Scientist: The target is the fructose-specific EIIA component of a Bacillota phosphotransferase system. Its sequence is: MAMFTINNMNMNLEGHTQAEILVSLAELATSLNLVVDRDSLVKDYQEREQESTTGFGNGIAIPHAKSNNVKTAAILFGRSTTDIEWQSLDGKPVNTFISLLVPANEGDVHLKLLAQLSRKLVHQDFVEILKRGDTREVLEIINQAIS

The starting minibinder, 72 residues long, is: MTVEEVERLRRRVKRELRRLGRIIRRMYLSASPEDGEILRNLQFAYIDLLMINSLVDDIFRELLEEARRAEQ

Modelled complex:
């Protein structure tokens, strides 16, 4: 099963706050049958965010969960129509989201994916495609980053 | 290594992760154009610390499961 397909994308995420965006991502995950239920994933996301921000800079956040509530390792992508406060490392709001979902017993998969994506996010060319590229461009560049 | 030792390490790693995040944020607020490489390297350090945190969480969870099985 592919970890990232067109179905894993929502280019118009509903929400104006971090909490609302996390609900929207959890709804997407639930619609794809990736998780046990929506509310459990929202709780997992929120617990992870309380540890440290997933807003690493440049308007992008990587909300992620490694949890028994995740059935299948997957990546979600989304964009919000408004800027969302995320307590990012660079002090700026976010509007583009890459979410990593990994079952609790797949810590090595989680580590690999997070490292691959995080290292790409320091490159302006990669970031611009995530923020402004079309669905096909985003699909290609994320799949190339995780190969 | 005992469950208590790994739990202590786990808490220390999480504390340092939060501290590094605050340092990076403060540096962004005061940054000049000359600070770009330093900030980028601190972001890489933050990412590496996140990876260490994930590994220590996994080790802690495994040790708790082993301890629970031994009680049966």
């Amino acid at each position: 099963m592919a970890m990232f397909t067109i179905n894993n994308m929502n280019m118009n995420l509903e929400g104006h706050t971090q909490a609302e965006i996390l609900v929207s991502l959890a709804e997407l995950a639930t619609s794809l049958n990736l998780v046990v239920d929506r509310d459990s994933l929202v709780k997992d996301y929120q617990e992870r965010e309380q540890e440290s921000t997933t807003g690493f800079g440049n308007g992008i956040a990587i909300p992620h969960a490694k949890s028994n509530n995740v059935k299948t390792a997957a990546i979600l992508f989304g964009r919000s129509t408004t800027d969302i406060e995320w307590q990012s490392l660079d002090g700026k709001p976010v509007n583009t989201f890459i979410s990593l979902l990994v079952p609790a017993n797949e810590g090595d998969v989680h580590l690999k994916l997070l490292a691959q994506l995080s290292r790409k996010l320091v490159h302006q060319d990669f970031v611009e495609i995530l923020k402004r590229g079309d669905t096909r461009e985003v699909l290609e560049i994320i799949n190339q980053a995780i190969s | 290594m005992t469950v208590e030792e790994v739990e202590r390490l786990r808490r220390r790693v999480k504390r340092e992760l939060r501290r590094l995040g605050r340092i990076i944020r403060r540096m962004y607020l005061s940054a000049s154009p000359e600070d770009g490489e330093i900030l980028r390297n601190l972001q890489f350090a933050y990412i590496d610390l996140l990876m260490i945190n994930s590994l220590v969480d996994d080790i802690f969870r495994e040790l708790l499961e082993e301890a629970r099985r031994a009680e049966q």

What is the site like?

Colleague: It spans target helices, strands and loops, mixing hydrophobic residues such as Phe56, Leu89 and Leu111 with charged ones such as Glu51, Lys66 and Arg119. All structures and outcomes here are computed, not measured.

Scientist: Each edit goes into the best design so far, the incumbent. Does Arg25→Lys make a tighter or looser binder?

Colleague: Neither; predicted affinity is about level, so the starting design stays. In binder helix 1, arginine hydrogen-bonds to target Gln87. Lysine bonds to that residue's backbone and rests against target Leu89, suggesting that another long, positive side chain can substitute.

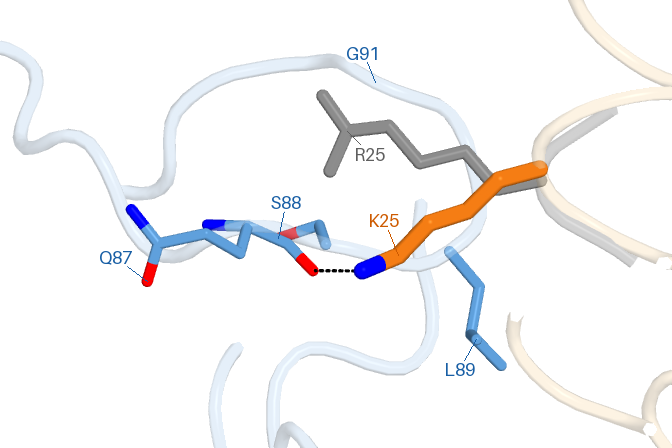
Arg25→Lys, with the old side chain gray, the new one orange, and target Gln87, Ser88 and Leu89 blue. Throughout, dashed lines are the polar contacts of just the one model drawn; the description keeps to bonds found in a majority of the models.

Scientist: Does the Asp57→Glu design bind less well?

Colleague: No, about as well in the prediction, and it isn't kept. Either acid on binder helix 2 lies near target Glu51, so any repulsion presumably persists.

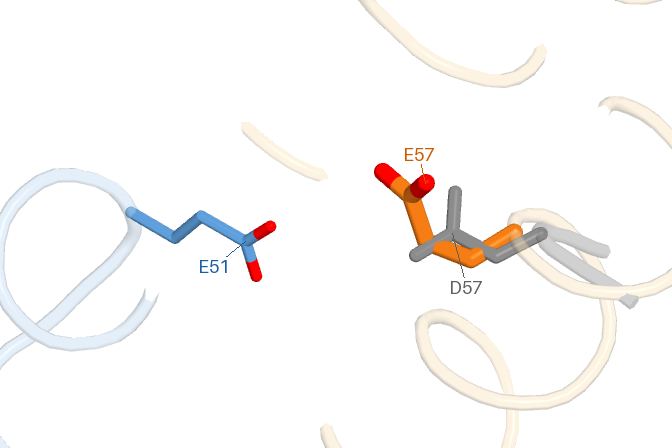
Asp57→Glu beside target Glu51.

Scientist: After Tyr46→Val, is binding more or less avid?

Colleague: More avid, as modelled, making this the incumbent. On helix 2, valine keeps tyrosine's contact with target Leu89 but gives up Phe56 and the hydrogen bonds to Ser52 and Thr53. Meanwhile, binder Arg25 gains bonds to the backbone of target Gln87 and Ser88, and binder Leu29 meets target Asp90. The smaller residue may let helix 1 settle against that loop.

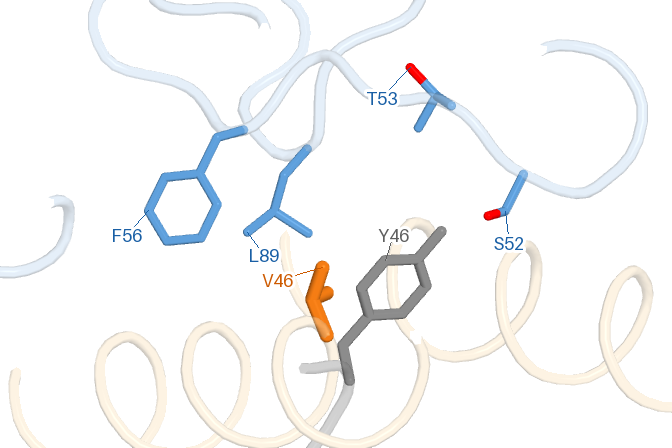
Tyr46→Val with target Ser52, Thr53, Phe56 and Leu89.

Scientist: Is Tyr28→Leu tighter or looser than the incumbent?

Colleague: Far looser, by prediction. This helix 1 tyrosine lies against target Leu89 and Asp90, and with leucine the binder cannot be placed reliably. The broad ring probably helps seat the loop, and it stays.

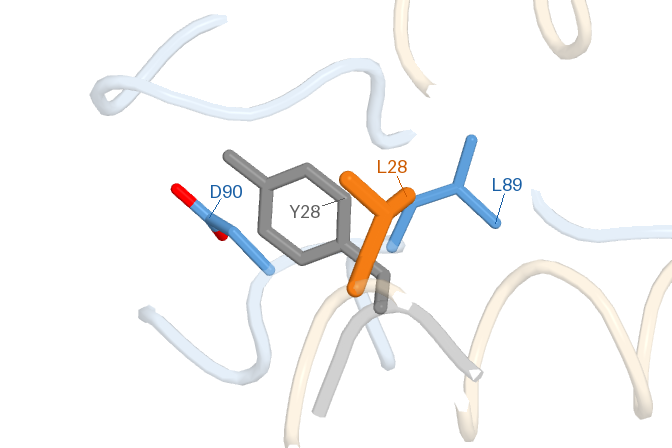
Tyr28→Leu near target Leu89 and Asp90.

Scientist: Does Lys14→Arg weaken binding?

Colleague: No, computed binding is much the same, so lysine stays. From helix 1, lysine only grazes target Glu51, whereas arginine forms a salt bridge with it. That new contact brings no evident benefit.

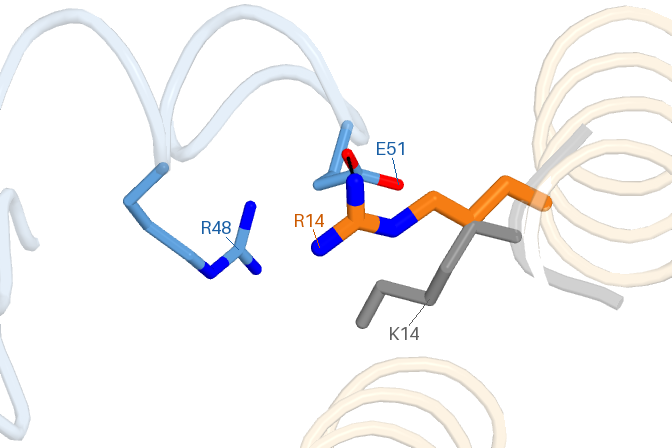
Lys14→Arg with target Arg48 and Glu51.

Scientist: With Leu55→Ile, does the binder hold more or less avidly?

Colleague: Apparently neither; the prediction hardly moves, and leucine remains. Both isomers touch target Leu111 from helix 2, so either hydrophobic shape seems adequate.

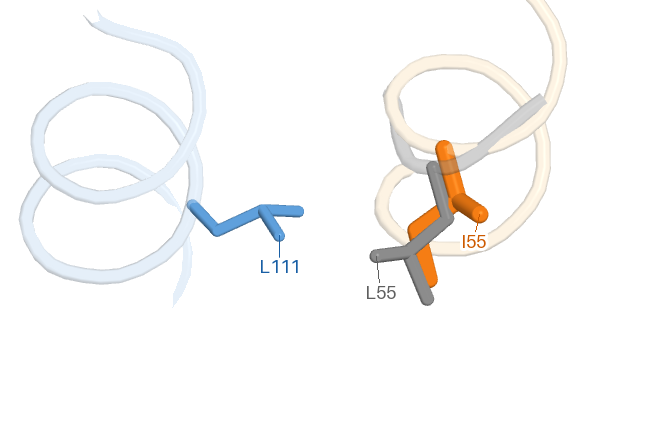
Leu55→Ile beside target Leu111.

Scientist: Does Ile47→Thr tighten or loosen binding?

Colleague: It is predicted to loosen it, so isoleucine stays. This helix 2 residue contacts target Phe56, Ser118 and Arg119. Threonine loses Arg119 and, being smaller and polar, probably covers the patch less well.

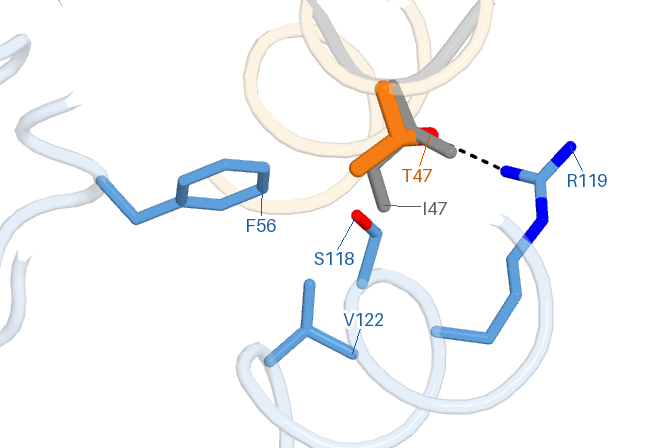
Ile47→Thr among target Phe56, Ser118, Arg119 and Val122.

Scientist: Does Phe44→Tyr bind less well than the incumbent?

Colleague: No, it is expected to bind better, and takes over. Both rings reach from helix 2 to target Val122, which binder Arg40 now touches too. That extra packing may help, though the hydroxyl has no evident partner.

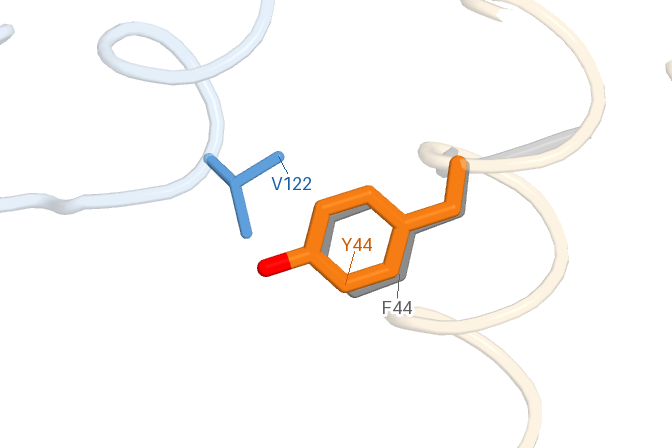
Phe44→Tyr beside target Val122.

Scientist: After Leu50→Arg, is the target held more or less avidly?

Colleague: Far less, the prediction says, so leucine stays. From helix 2 it brushes target residues including Arg48, Ile62, His64 and Leu114. Arginine leaves no dependable binding arrangement, perhaps because a long, charged side chain cannot fit there.

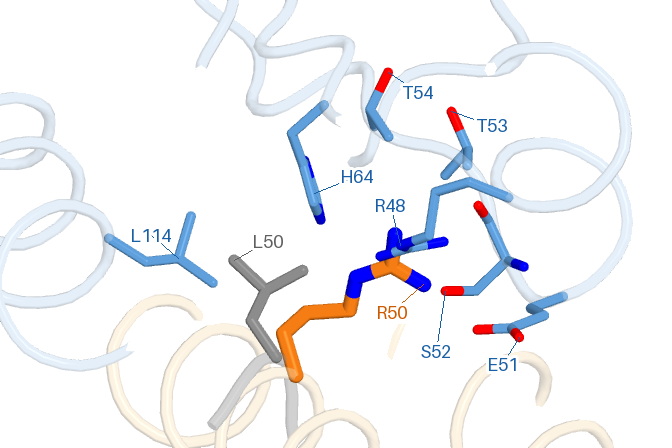
Leu50→Arg laid onto the earlier design's pose, with target Arg48, His64 and Leu114.

Scientist: Is the Asn53→Gln design tighter or looser?

Colleague: Tighter, as computed, and it becomes the incumbent. Asparagine on helix 2 scarcely reaches target Glu51, while glutamine hydrogen-bonds to target Arg48 and Ser52. The extra methylene seems to bring the amide within range.

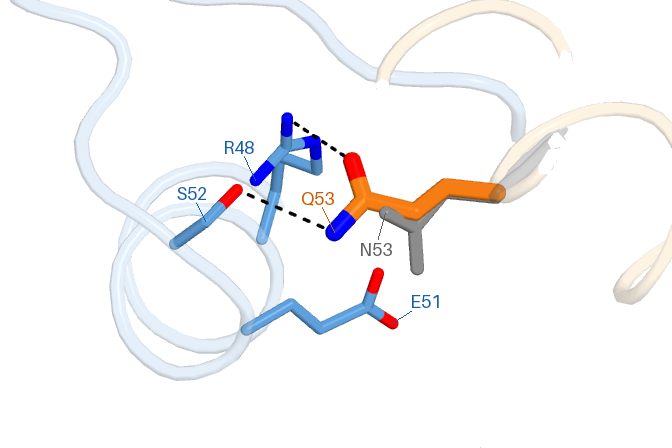
Asn53→Gln with target Arg48, Glu51 and Ser52.

Scientist: Does Arg25→Tyr bind less well?

Colleague: Yes, far less well by prediction, so it is dropped. Arginine bonds to the backbone of target Gln87 and Ser88 and leans on Gln87 and Leu89. With tyrosine the binder's placement is uncertain; a rigid ring probably cannot reproduce those bonds.

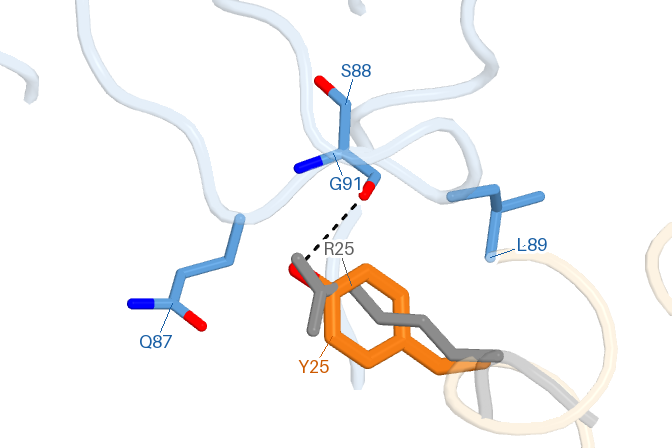
Arg25→Tyr near target Gln87, Ser88 and Leu89.

Scientist: And Arg25→Val, more avid or less?

Colleague: Much less, as modelled, and arginine stays. Again no trustworthy complex emerges. Valine is short and has no side-chain donor, which likely leaves the target loop's backbone without its partner.

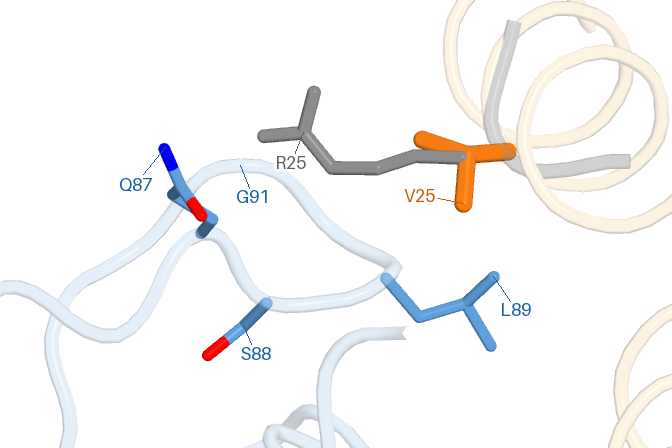
Arg25→Val near target Gln87, Ser88 and Leu89.

Scientist: Relative to the incumbent, is Gln43→Met tighter or looser?

Colleague: Looser in the prediction, so it isn't kept. Glutamine on helix 2 sits against target Phe56. Methionine keeps that contact and adds target Val122, so the contacts don't explain the loss.

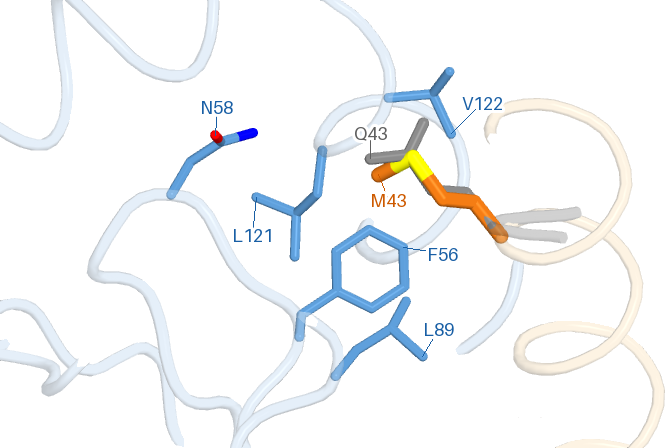
Gln43→Met with target Phe56, Asn58 and Val122.

Scientist: Does Gln53→Leu weaken the hold?

Colleague: Yes, computed binding is weaker, and glutamine remains. Leucine touches target Glu51 but forfeits the hydrogen bonds to Arg48 and Ser52. Taken with asparagine, this suggests the position needs both reach and polarity.

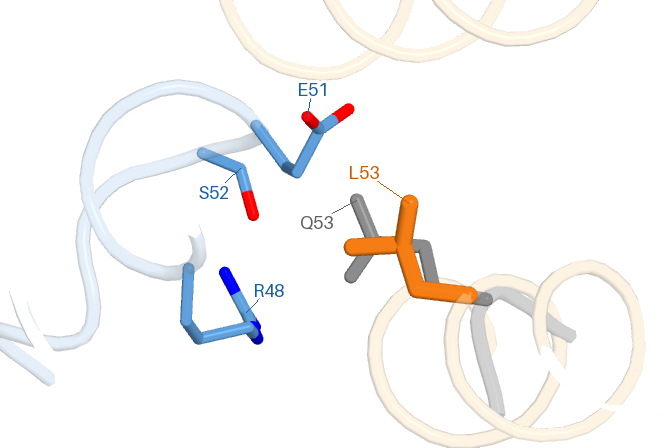
Gln53→Leu with target Arg48, Glu51 and Ser52.

Scientist: After Gln43→Val, is binding more or less avid?

Colleague: It is expected to be far less avid, so the incumbent stands. Valine still meets target Phe56, but binder Tyr44 loses target Val122. Branching close to the backbone may disturb the neighboring packing.

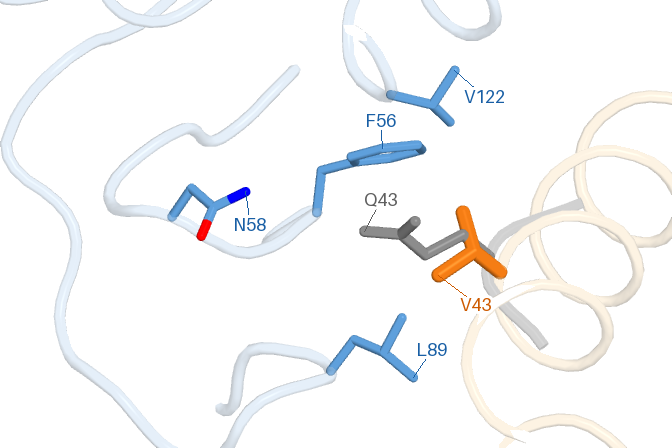
Gln43→Val with target Phe56, Leu89 and Val122.

Scientist: Does Arg25→Asn give a tighter or looser binder?

Colleague: A far looser one, by prediction, and it is set aside. Asparagine retains contact with target Leu89 but loses the backbone bonds to Gln87 and Ser88. It can donate hydrogen bonds, but presumably lacks the length or charge that arginine and lysine share.

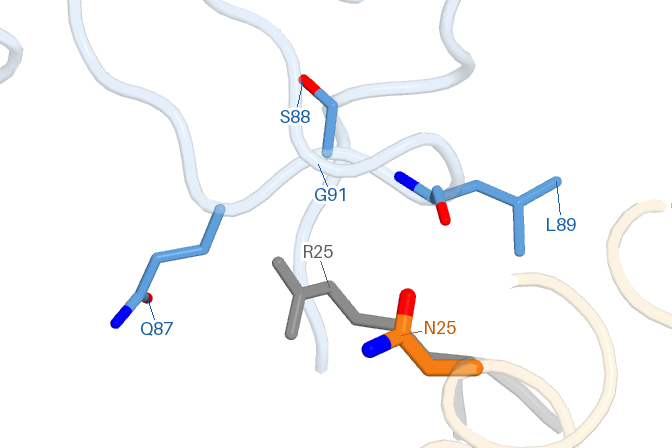
Arg25→Asn near target Gln87, Ser88 and Leu89.

Scientist: Does the Gln43→Tyr design bind less well?

Colleague: Yes, much less well as modelled, so glutamine stays. Tyrosine keeps target Phe56, adds Leu89, Ser118 and Val122, and bonds to Ser118's backbone. Binder Leu50 gains packing too. However, binder Tyr44 loses target Val122 and binder Ile47 loses target Phe56, so the ring may crowd out its neighbors.

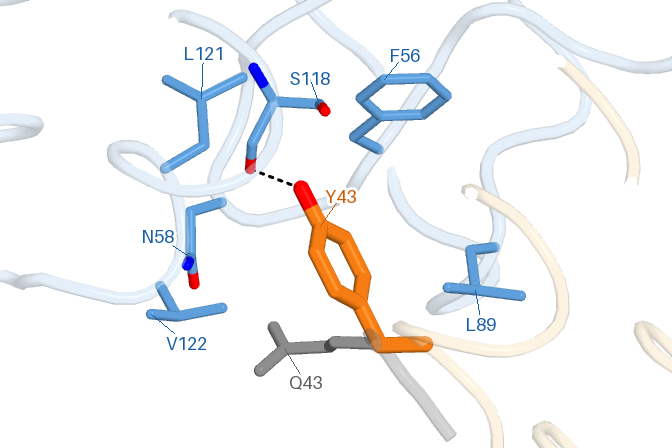
Gln43→Tyr among target Phe56, Leu89, Ser118 and Val122.

Scientist: With Asp48→Glu, does it bind more or less avidly?

Colleague: More avidly, the prediction suggests, and the edit is kept. Aspartate on helix 2 has no stable target contact in the incumbent, whereas glutamate forms a salt bridge with target Arg119. Its added length probably closes the gap.

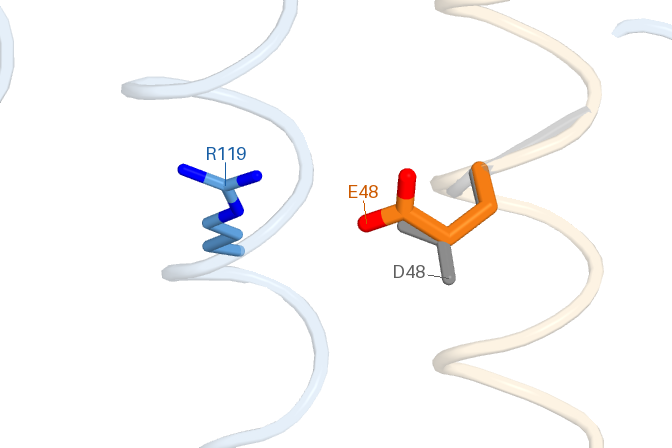
Asp48→Glu beside target Arg119.

Scientist: Which design is best overall?

Colleague: The one combining Tyr46→Val, Phe44→Tyr, Asn53→Gln and Asp48→Glu. It is predicted to bind far better than the start, with a confidently modelled interface. Its sequence is: MTVEEVERLRRRVKRELRRLGRIIRRMYLSASPEDGEILRNLQYAVIELLMIQSLVDDIFRELLEEARRAEQ

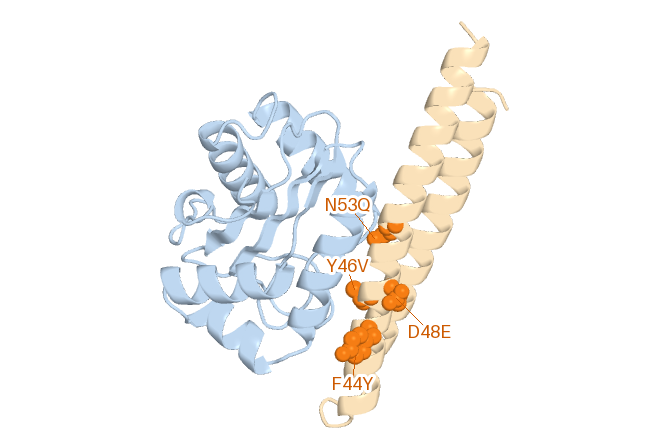
The final complex, with the target pale blue, the binder pale orange, and side chains that differ from the start as orange spheres.

Scientist: So what does this target want from a binder?

Colleague: On helix 1, the predictions favor a long, positive hydrogen-bond donor at 25 and tyrosine at 28, both against the target loop around Leu89.

On helix 2, they favor compact Val46, hydrophobic Ile47 and Leu50, and Tyr44 against target Val122. Binder Met51, which no edit tests, joins Leu55 in covering target Leu111. Polar residues seem to need reach: glutamine at 53 for target Arg48 and Ser52, and glutamate at 48 for target Arg119.

They argue against short or aromatic residues at binder position 25, leucine at 28 or 53, threonine at 47 and arginine at 50. At 43 they prefer glutamine to methionine, valine or tyrosine, even where the replacement touches more of the target.